# Reading an antibody interface, edit by edit

The starting design is an antibody Fv that sits against loops, a strand and a helix of its target, a sigma 54-interacting transcriptional regulator from Gammaproteobacteria.

Target sequence, possibly a single domain: MPAQKVEKRAVVYGDPRTAELFQLATRVARSEATVMVTGPSGTGKEVLARYIHDHSSRAEQAFVAINCAAIPENMLEATLFGYEKGAFTGAVQGCPGKFEQAQGGTLLLDEITEMDLGLQAKLLRVLQEKEVERLGSRKMIPLDVRVIATSNRDLKKAVQDGLF

Starting design: VH: QVKLVESGGGVVQPGRSLRLSCEASGFTVSNFAIHWVRQAPGKGLEWVAVITGGSGETYYADSVKGRFTISRDNSKNTVFMQMDSLRAEDTAVYYCHRFQETGYTAKAYWGQGTLVTVSS VL: DIQMTQSPSTLSASVGDRVTITCRASQSVDNYLAWYQQKAGKAPKLLIYKTSNLGSGVPSRFSGSGSETDFTLTISSLQPDDVATYYCQQRLFPIFTFGQGTKVEIK

Structure prediction before any mutation:
Amino acid sequence: MPAQKVEKRAVVYGDPRTAELFQLATRVARSEATVMVTGPSGTGKEVLARYIHDHSSRAEQAFVAINCAAIPENMLEATLFGYEKGAFTGAVQGCPGKFEQAQGGTLLLDEITEMDLGLQAKLLRVLQEKEVERLGSRKMIPLDVRVIATSNRDLKKAVQDGLF
Amino acid sequence: QVKLVESGGGVVQPGRSLRLSCEASGFTVSNFAIHWVRQAPGKGLEWVAVITGGSGETYYADSVKGRFTISRDNSKNTVFMQMDSLRAEDTAVYYCHRFQETGYTAKAYWGQGTLVTVSS
Amino acid sequence: DIQMTQSPSTLSASVGDRVTITCRASQSVDNYLAWYQQKAGKAPKLLIYKTSNLGSGVPSRFSGSGSETDFTLTISSLQPDDVATYYCQQRLFPIFTFGQGTKVEIK
């Protein structure tokens, strides 16, 4: 029985509107690799992320997006990972996070380099361990989620900092 | 709390058109693939069409290709199926359907169905 | 479109019997094969996904096996509650073809 090595990470960079980039995206979509899309704001990074999802084995499954820069910093962790009742003031009942909402499918993390370093470290652990723990809970929830992230920043620096 | 509710079924003559609606609640319809599946009276299940959650790409069974169009209106959290050039063979209960699959579990969600009868 | 052929069309067995239903695809669907149970007047219920994985809340007497073009649903000990029509469905995106169904009855 042949063994198939699956790439863990892939990086897609350049102007998302070029045909060459969409050809690469089609090849990347066929894998289960975590994908980073880089380029200036307004260059269609979300369009490319949706394209990758639609050409992947997960095309039937959820596509869930979150803009990391658009969520207040104090709420981003709760939004991503979810929380249990009483996890913080105002947590009157539990709420699943974006990772749980994306089970089986794809989670787009838009503008990922806007996260603080502590949250980035927690995110990296979630991607490596493939499980999540809601705020206020000790229960680990196994994940089957493909991640696509976008950034305006130099991808080489983000890779050097251990995000990917 | 995921719920799918179909509507728009009825009796129509061959060659006419009908538009089905599937209203979703408990989730954002544009984030998921949504299917139409039909079942003629006393017959088996037949997959009809799907619209994807990403870019909203659409795919159809050969039996309806060119006659049926699946679409969605995100502001209404609703998926539609426009059925043109209807034939007697299109008589069926039409279900709106969502299939969620992971490496750990799977869930299938169905509406109650809406009956379309095509007869003279 | 990929065609799915189920066999037999109707099956009659006694309570406690081992029941086997087969499904053949006109071309390879890898392991992207689901099984559903449908009782009269009800929406289908998912039994098996990806050939061999039990759906949520499905009794362990149900099992699935096979690969590529040939698939089997097995009920190890038929119960009265298992009277229903069973469908296979290939799920090789973007087309999702059902088999024609197998009606299971108690003698």

H: and L: mark the antibody's heavy and light chains, and unprefixed residues belong to the target. Numbering runs sequentially along each chain shown. All structures and outcomes are model predictions, so experiments might tell a different story.

Target Glu60 is surrounded by H:Ala33, H:His35, L:Arg91 and L:Phe96. CDR-H1 lies along Ala62 and Phe63, CDR-H2 meets the helix carrying Arg50 and Asp54, and CDR-H3 reaches the loops around Gln103 and Asp144. Each variant is compared with its parent, the best design so far.

## The Glu60 loop and its neighbours

What does H:Asn31Phe + H:Phe99Lys do? H:Asn31 rests against Phe63, their backbones hydrogen-bonded, while H:Phe99 only grazes Glu60 and Gln61.

Result: The pair is expected to hurt. H:Phe31 keeps the backbone bond and spreads across Ala62 to Val64, but H:Lys99 forms no salt bridge with Glu60, and H:Tyr104 loses contact with Pro142 and Asp144. An unpaired charge may be the cost, though either edit could be responsible.

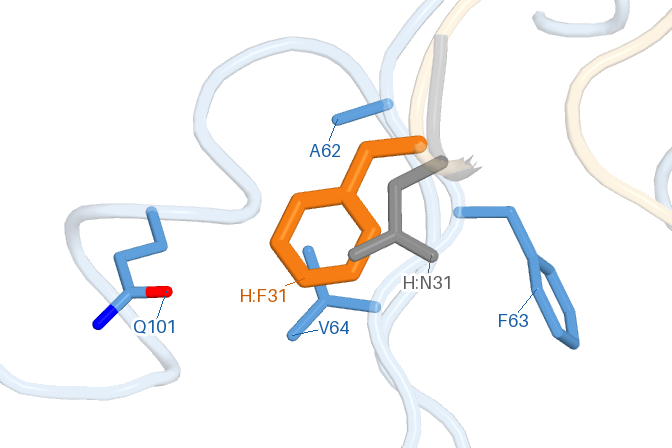
H:Asn31Phe near Ala62, Phe63 and Val64, with the old side chain gray, the new one orange and target residues blue. In every panel, a dashed line is a polar contact in that particular model; the text counts only contacts that most of the models share.

H:Thr102 nestles against Gln103, Gly104 and Asp144. How does H:Thr102Lys fare beside that acidic residue?

Result: It is predicted to be harmful. Lysine touches only Gln103, and H:Tyr104 again parts from Pro142 and Asp144. Compact threonine probably fits this spot better than a long, flexible chain.

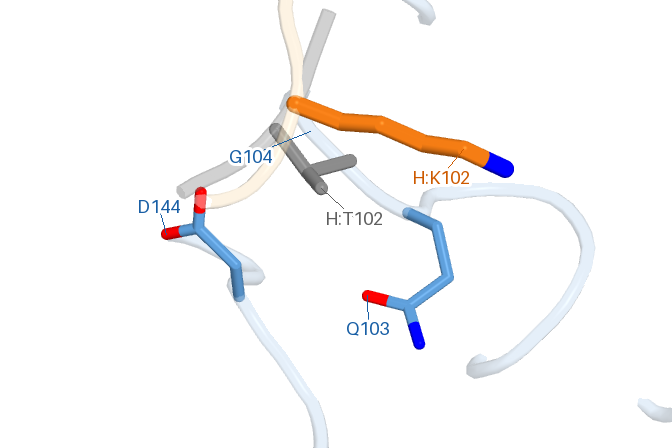
H:Thr102Lys beside Gln103, Gly104 and Asp144.

What about H:Phe99Ile + L:Phe96Met? The heavy-chain ring skims Glu60 and Gln61, and the light-chain ring lies against Glu60.

Result: This variant is expected to hurt. L:Met96 still touches Glu60, and the H:Ile99 backbone gains a hydrogen bond to Gln61, so the contacts do not explain the setback. Rigid rings may shape this pocket better.

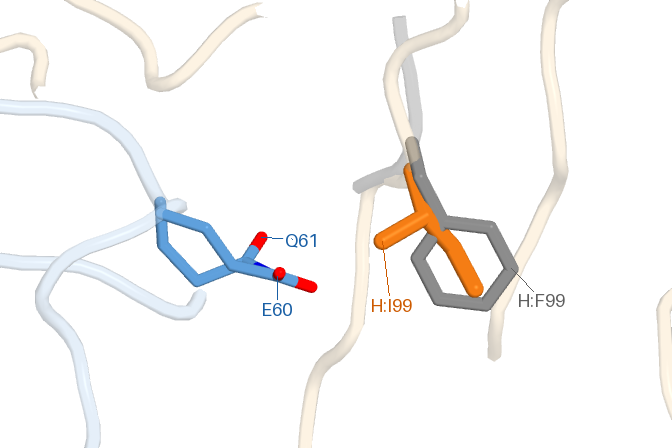
H:Phe99Ile with Glu60 and Gln61.

What happens with H:Phe99Tyr, which adds a hydroxyl to the ring at the fringe of Glu60 and Gln61?

Result: The edit is predicted to be helpful, and this variant becomes the parent. H:Tyr99 now settles against Glu60. Tyrosine plausibly keeps the ring's bulk while offering an edge better suited to polar surroundings.

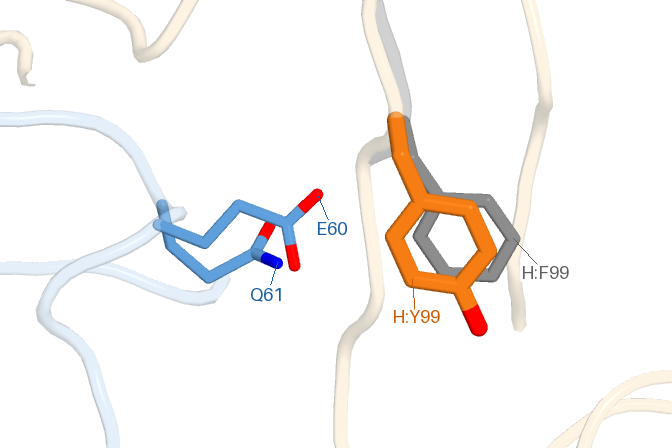
H:Phe99Tyr with Glu60 and Gln61.

## The helix and the target's loops

H:Ser55 hydrogen-bonds to Asp54 through both backbone and side chain. What does the extra methyl of H:Ser55Thr do?

Result: It is expected to hurt. Both bonds survive, and threonine adds packing against Asp54. The contacts offer no clear cause, a reminder that more contact need not mean a better design.

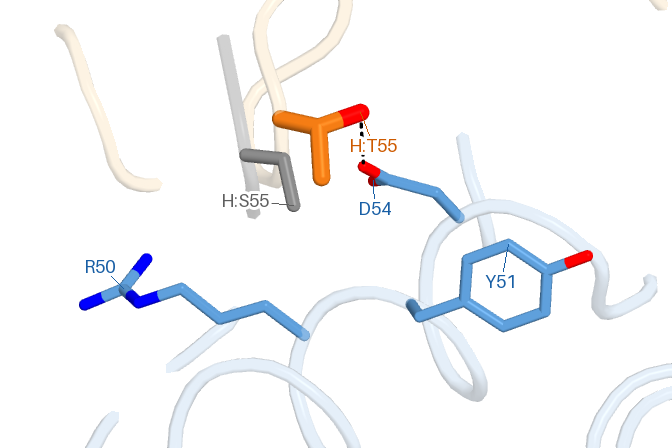
H:Ser55Thr beside Arg50, Tyr51 and Asp54.

In this parent, H:Thr102 touches Gln103 and Gly104, and H:Tyr104 leans on Pro142. How does H:Thr102Arg + H:Tyr104Asn compare?

Result: The pair is predicted to be very harmful. The antibody can no longer be placed reliably, so its contacts are unknown. Lengthening one side chain while removing a nearby ring may spoil the fit of CDR-H3.

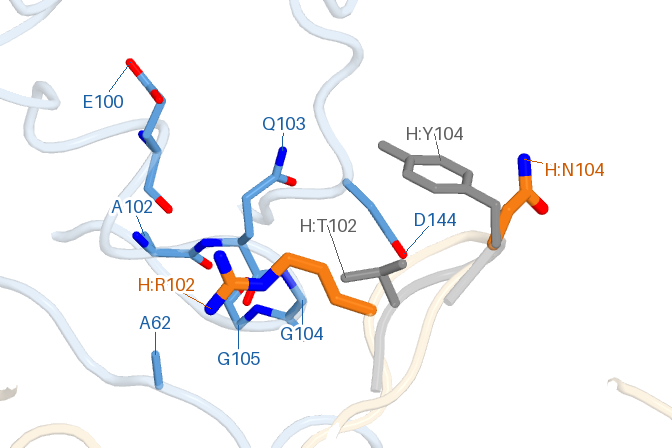
H:Thr102Arg + H:Tyr104Asn laid onto the parent's pose, near Gln103, Gly104 and Asp144.

What follows from H:Ser55Arg + L:Phe93Lys? The serine bonds to Asp54, and the phenylalanine covers Ala59.

Result: Together they are expected to hurt. H:Arg55 loses the Asp54 bonds and sits near the similarly positive Arg50, while L:Lys93 touches Ala59 and bonds to its backbone. The antibody shifts, and H:Asn31 lets go of Phe63. Charge repulsion may contribute.

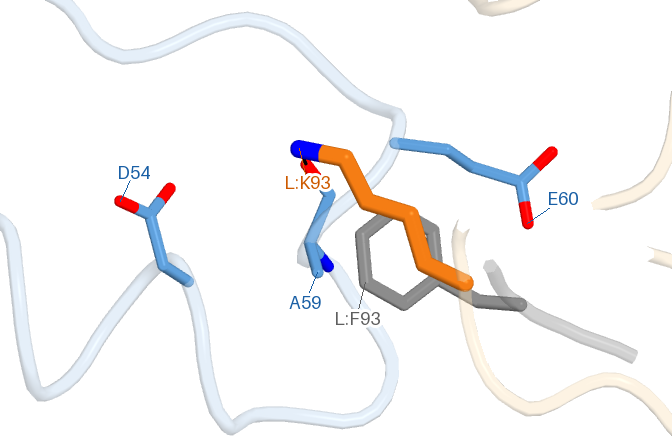
L:Phe93Lys with Asp54, Ala59 and Glu60.

H:Ala33 and H:Tyr99 both press against Glu60. What does H:Ala33Arg + H:Tyr99Thr do around this negative charge?

Result: It is expected to hurt badly, and no dependable pose emerges. Arginine may be too large for alanine's place, and threonine may leave a gap where the ring was. The two effects cannot be separated.

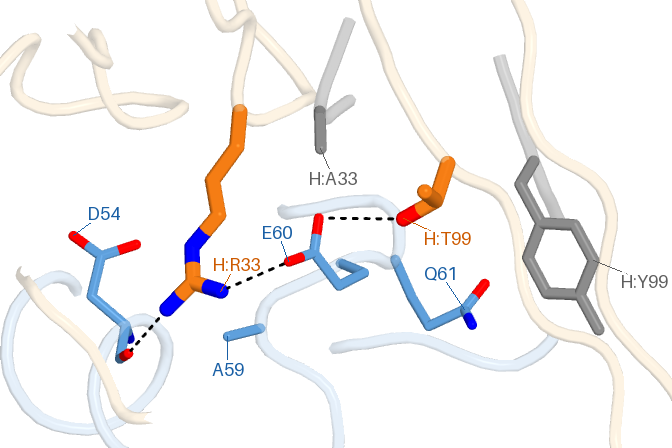
H:Ala33Arg + H:Tyr99Thr near Ala59, Glu60 and Gln61.

How about H:Gly103Arg + H:Tyr104Phe? The glycine backbone hydrogen-bonds to Asp144, and the tyrosine rests on Pro142.

Result: This pair is expected to help and is carried forward alongside H:Tyr99. H:Arg103 keeps the backbone bond, lies against Asp144 in a salt bridge, and bonds to the Leu143 backbone. H:Phe104 covers the nonpolar Pro142 and Leu143. These gains presumably outweigh the new arginine's closeness to Arg58, although neither edit is tested alone.

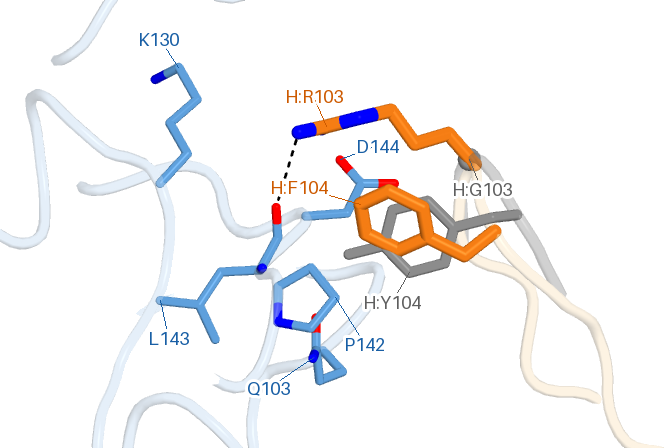
H:Gly103Arg + H:Tyr104Phe beside Pro142, Leu143 and Asp144.

## CDR-H2 against Arg50 and Asp54

H:Ser55 still bonds to Asp54 in the new parent. What does H:Ser55His change?

Result: The edit is predicted to be harmful. Histidine merely brushes Arg50 and Asp54, and both hydrogen bonds disappear. Its ring probably cannot match the geometry of serine's short hydroxyl side chain.

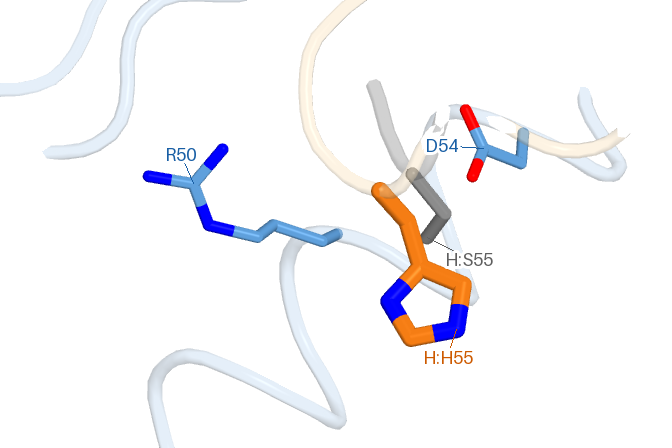
H:Ser55His with Arg50 and Asp54.

What if H:Asn31Leu + H:Ser55Asp replaces the residues holding Phe63 and Asp54, respectively?

Result: The combination is expected to hurt. H:Asp55 forms a salt bridge with Arg50, but the antibody moves, and H:Leu31 meets Gln101 instead of Phe63. The new charge pair apparently does not repay the lost hydrogen bonds.

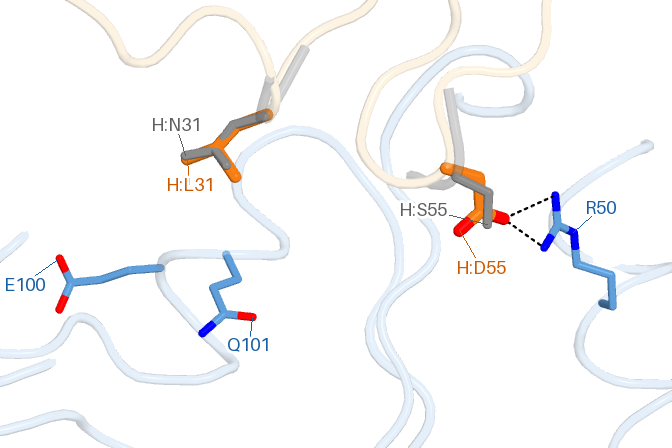
H:Asn31Leu + H:Ser55Asp near Arg50, Glu100 and Gln101, with the parent laid onto the new pose.

While H:Ser55 bonds to Asp54, H:Glu57 holds a negative charge close to that same acid. How does H:Ser55Thr + H:Glu57Ala fare?

Result: It is predicted to be harmless, with no clear gain, so the parent stays. H:Thr55 keeps both bonds and touches Arg50 and Asp54, while H:Ala57 makes no lasting contact. Relief from repulsion may offset a cost of threonine, though threonine alone is tested only in an earlier parent.

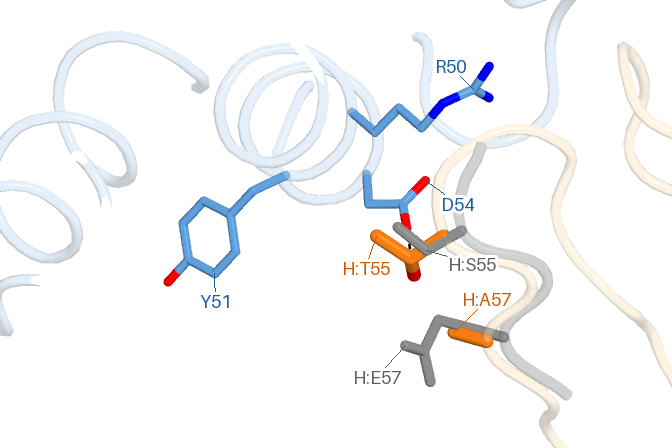
H:Ser55Thr + H:Glu57Ala beside Arg50, Tyr51 and Asp54.

What does H:Gly54Asp + H:Gln100His do? The glycine backbone bonds to Arg50, and the glutamine bonds to the backbone of Gln103.

Result: This variant is predicted to be very harmful. H:Asp54 gains a salt bridge with Arg50, but H:His100 loses the Gln103 bond and H:Asn31 its packing against Phe63. Either glycine's backbone freedom or glutamine's bond may matter more than the added charge pair.

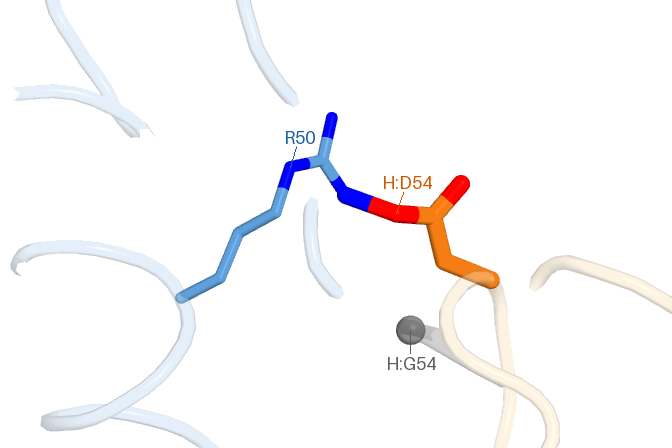
H:Gly54Asp beside Arg50, with the parent laid onto the new pose.

## CDR-H3 and CDR-L3

H:Thr102 sits against Gln103, Gly104 and Asp144, and L:Phe96 borders Glu60. What comes of H:Thr102Lys + L:Phe96Leu?

Result: The pair is expected to hurt greatly. H:Lys102 touches only Gln103, and L:Leu96 has no stable hold on the target. H:Arg103 also loses its salt bridge, and H:Phe104 leaves Pro142. As with H:Thr102Lys alone, lysine seems to unsettle its neighbours, and losing the light-chain ring may add to the damage.

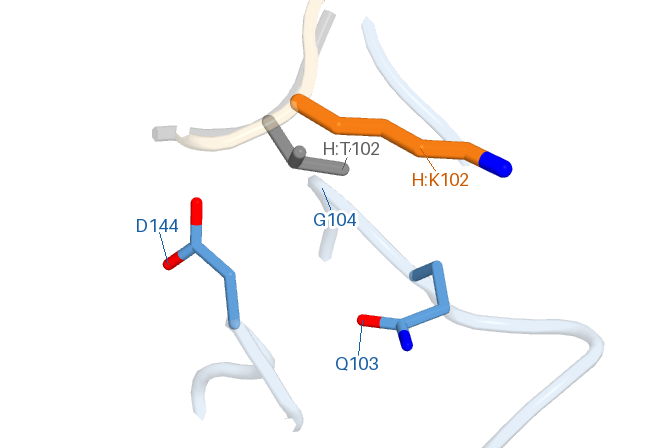
H:Thr102Lys with Gln103, Gly104 and Asp144.

## The whole interface

The best design is H:Phe99Tyr + H:Gly103Arg + H:Tyr104Phe. It is predicted to be far better than the start, with a confidently modelled interface.

Its sequence: VH: QVKLVESGGGVVQPGRSLRLSCEASGFTVSNFAIHWVRQAPGKGLEWVAVITGGSGETYYADSVKGRFTISRDNSKNTVFMQMDSLRAEDTAVYYCHRYQETRFTAKAYWGQGTLVTVSS VL: DIQMTQSPSTLSASVGDRVTITCRASQSVDNYLAWYQQKAGKAPKLLIYKTSNLGSGVPSRFSGSGSETDFTLTISSLQPDDVATYYCQQRLFPIFTFGQGTKVEIK

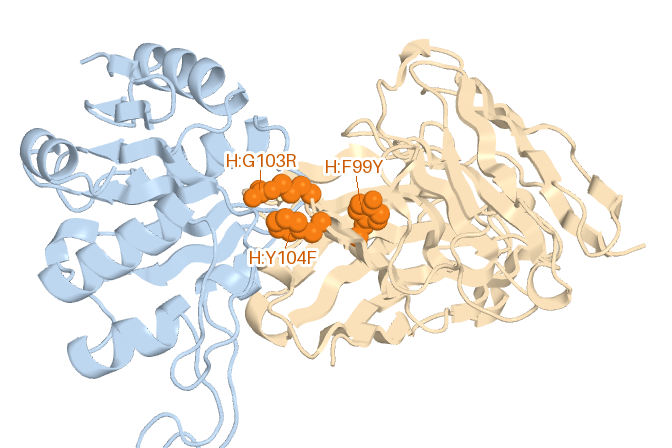
The final complex, with the target pale blue, the antibody pale orange and side chains that differ from the start as orange spheres.

The predictions favor aromatic rings around Glu60: tyrosine at H:99 and probably phenylalanine at L:96, next to a small H:Ala33. H:His35 and L:Arg91 supply its hydrogen bond and salt bridge, though no variant tests them. Along Pro142 to Asp144, they favor a compact H:Thr102 followed by a positive H:Arg103 and an aromatic H:Phe104, the last two supported only as a pair.

At the helix, they favor the small hydroxyl side chain of H:Ser55. Paired edits also suggest keeping H:Gly54 beside Arg50, H:Asn31 on Phe63 and H:Gln100 bonded to Gln103. They argue against long basic side chains at H:102, bulky ones at H:55, and giving up established hydrogen bonds for a salt bridge with Arg50.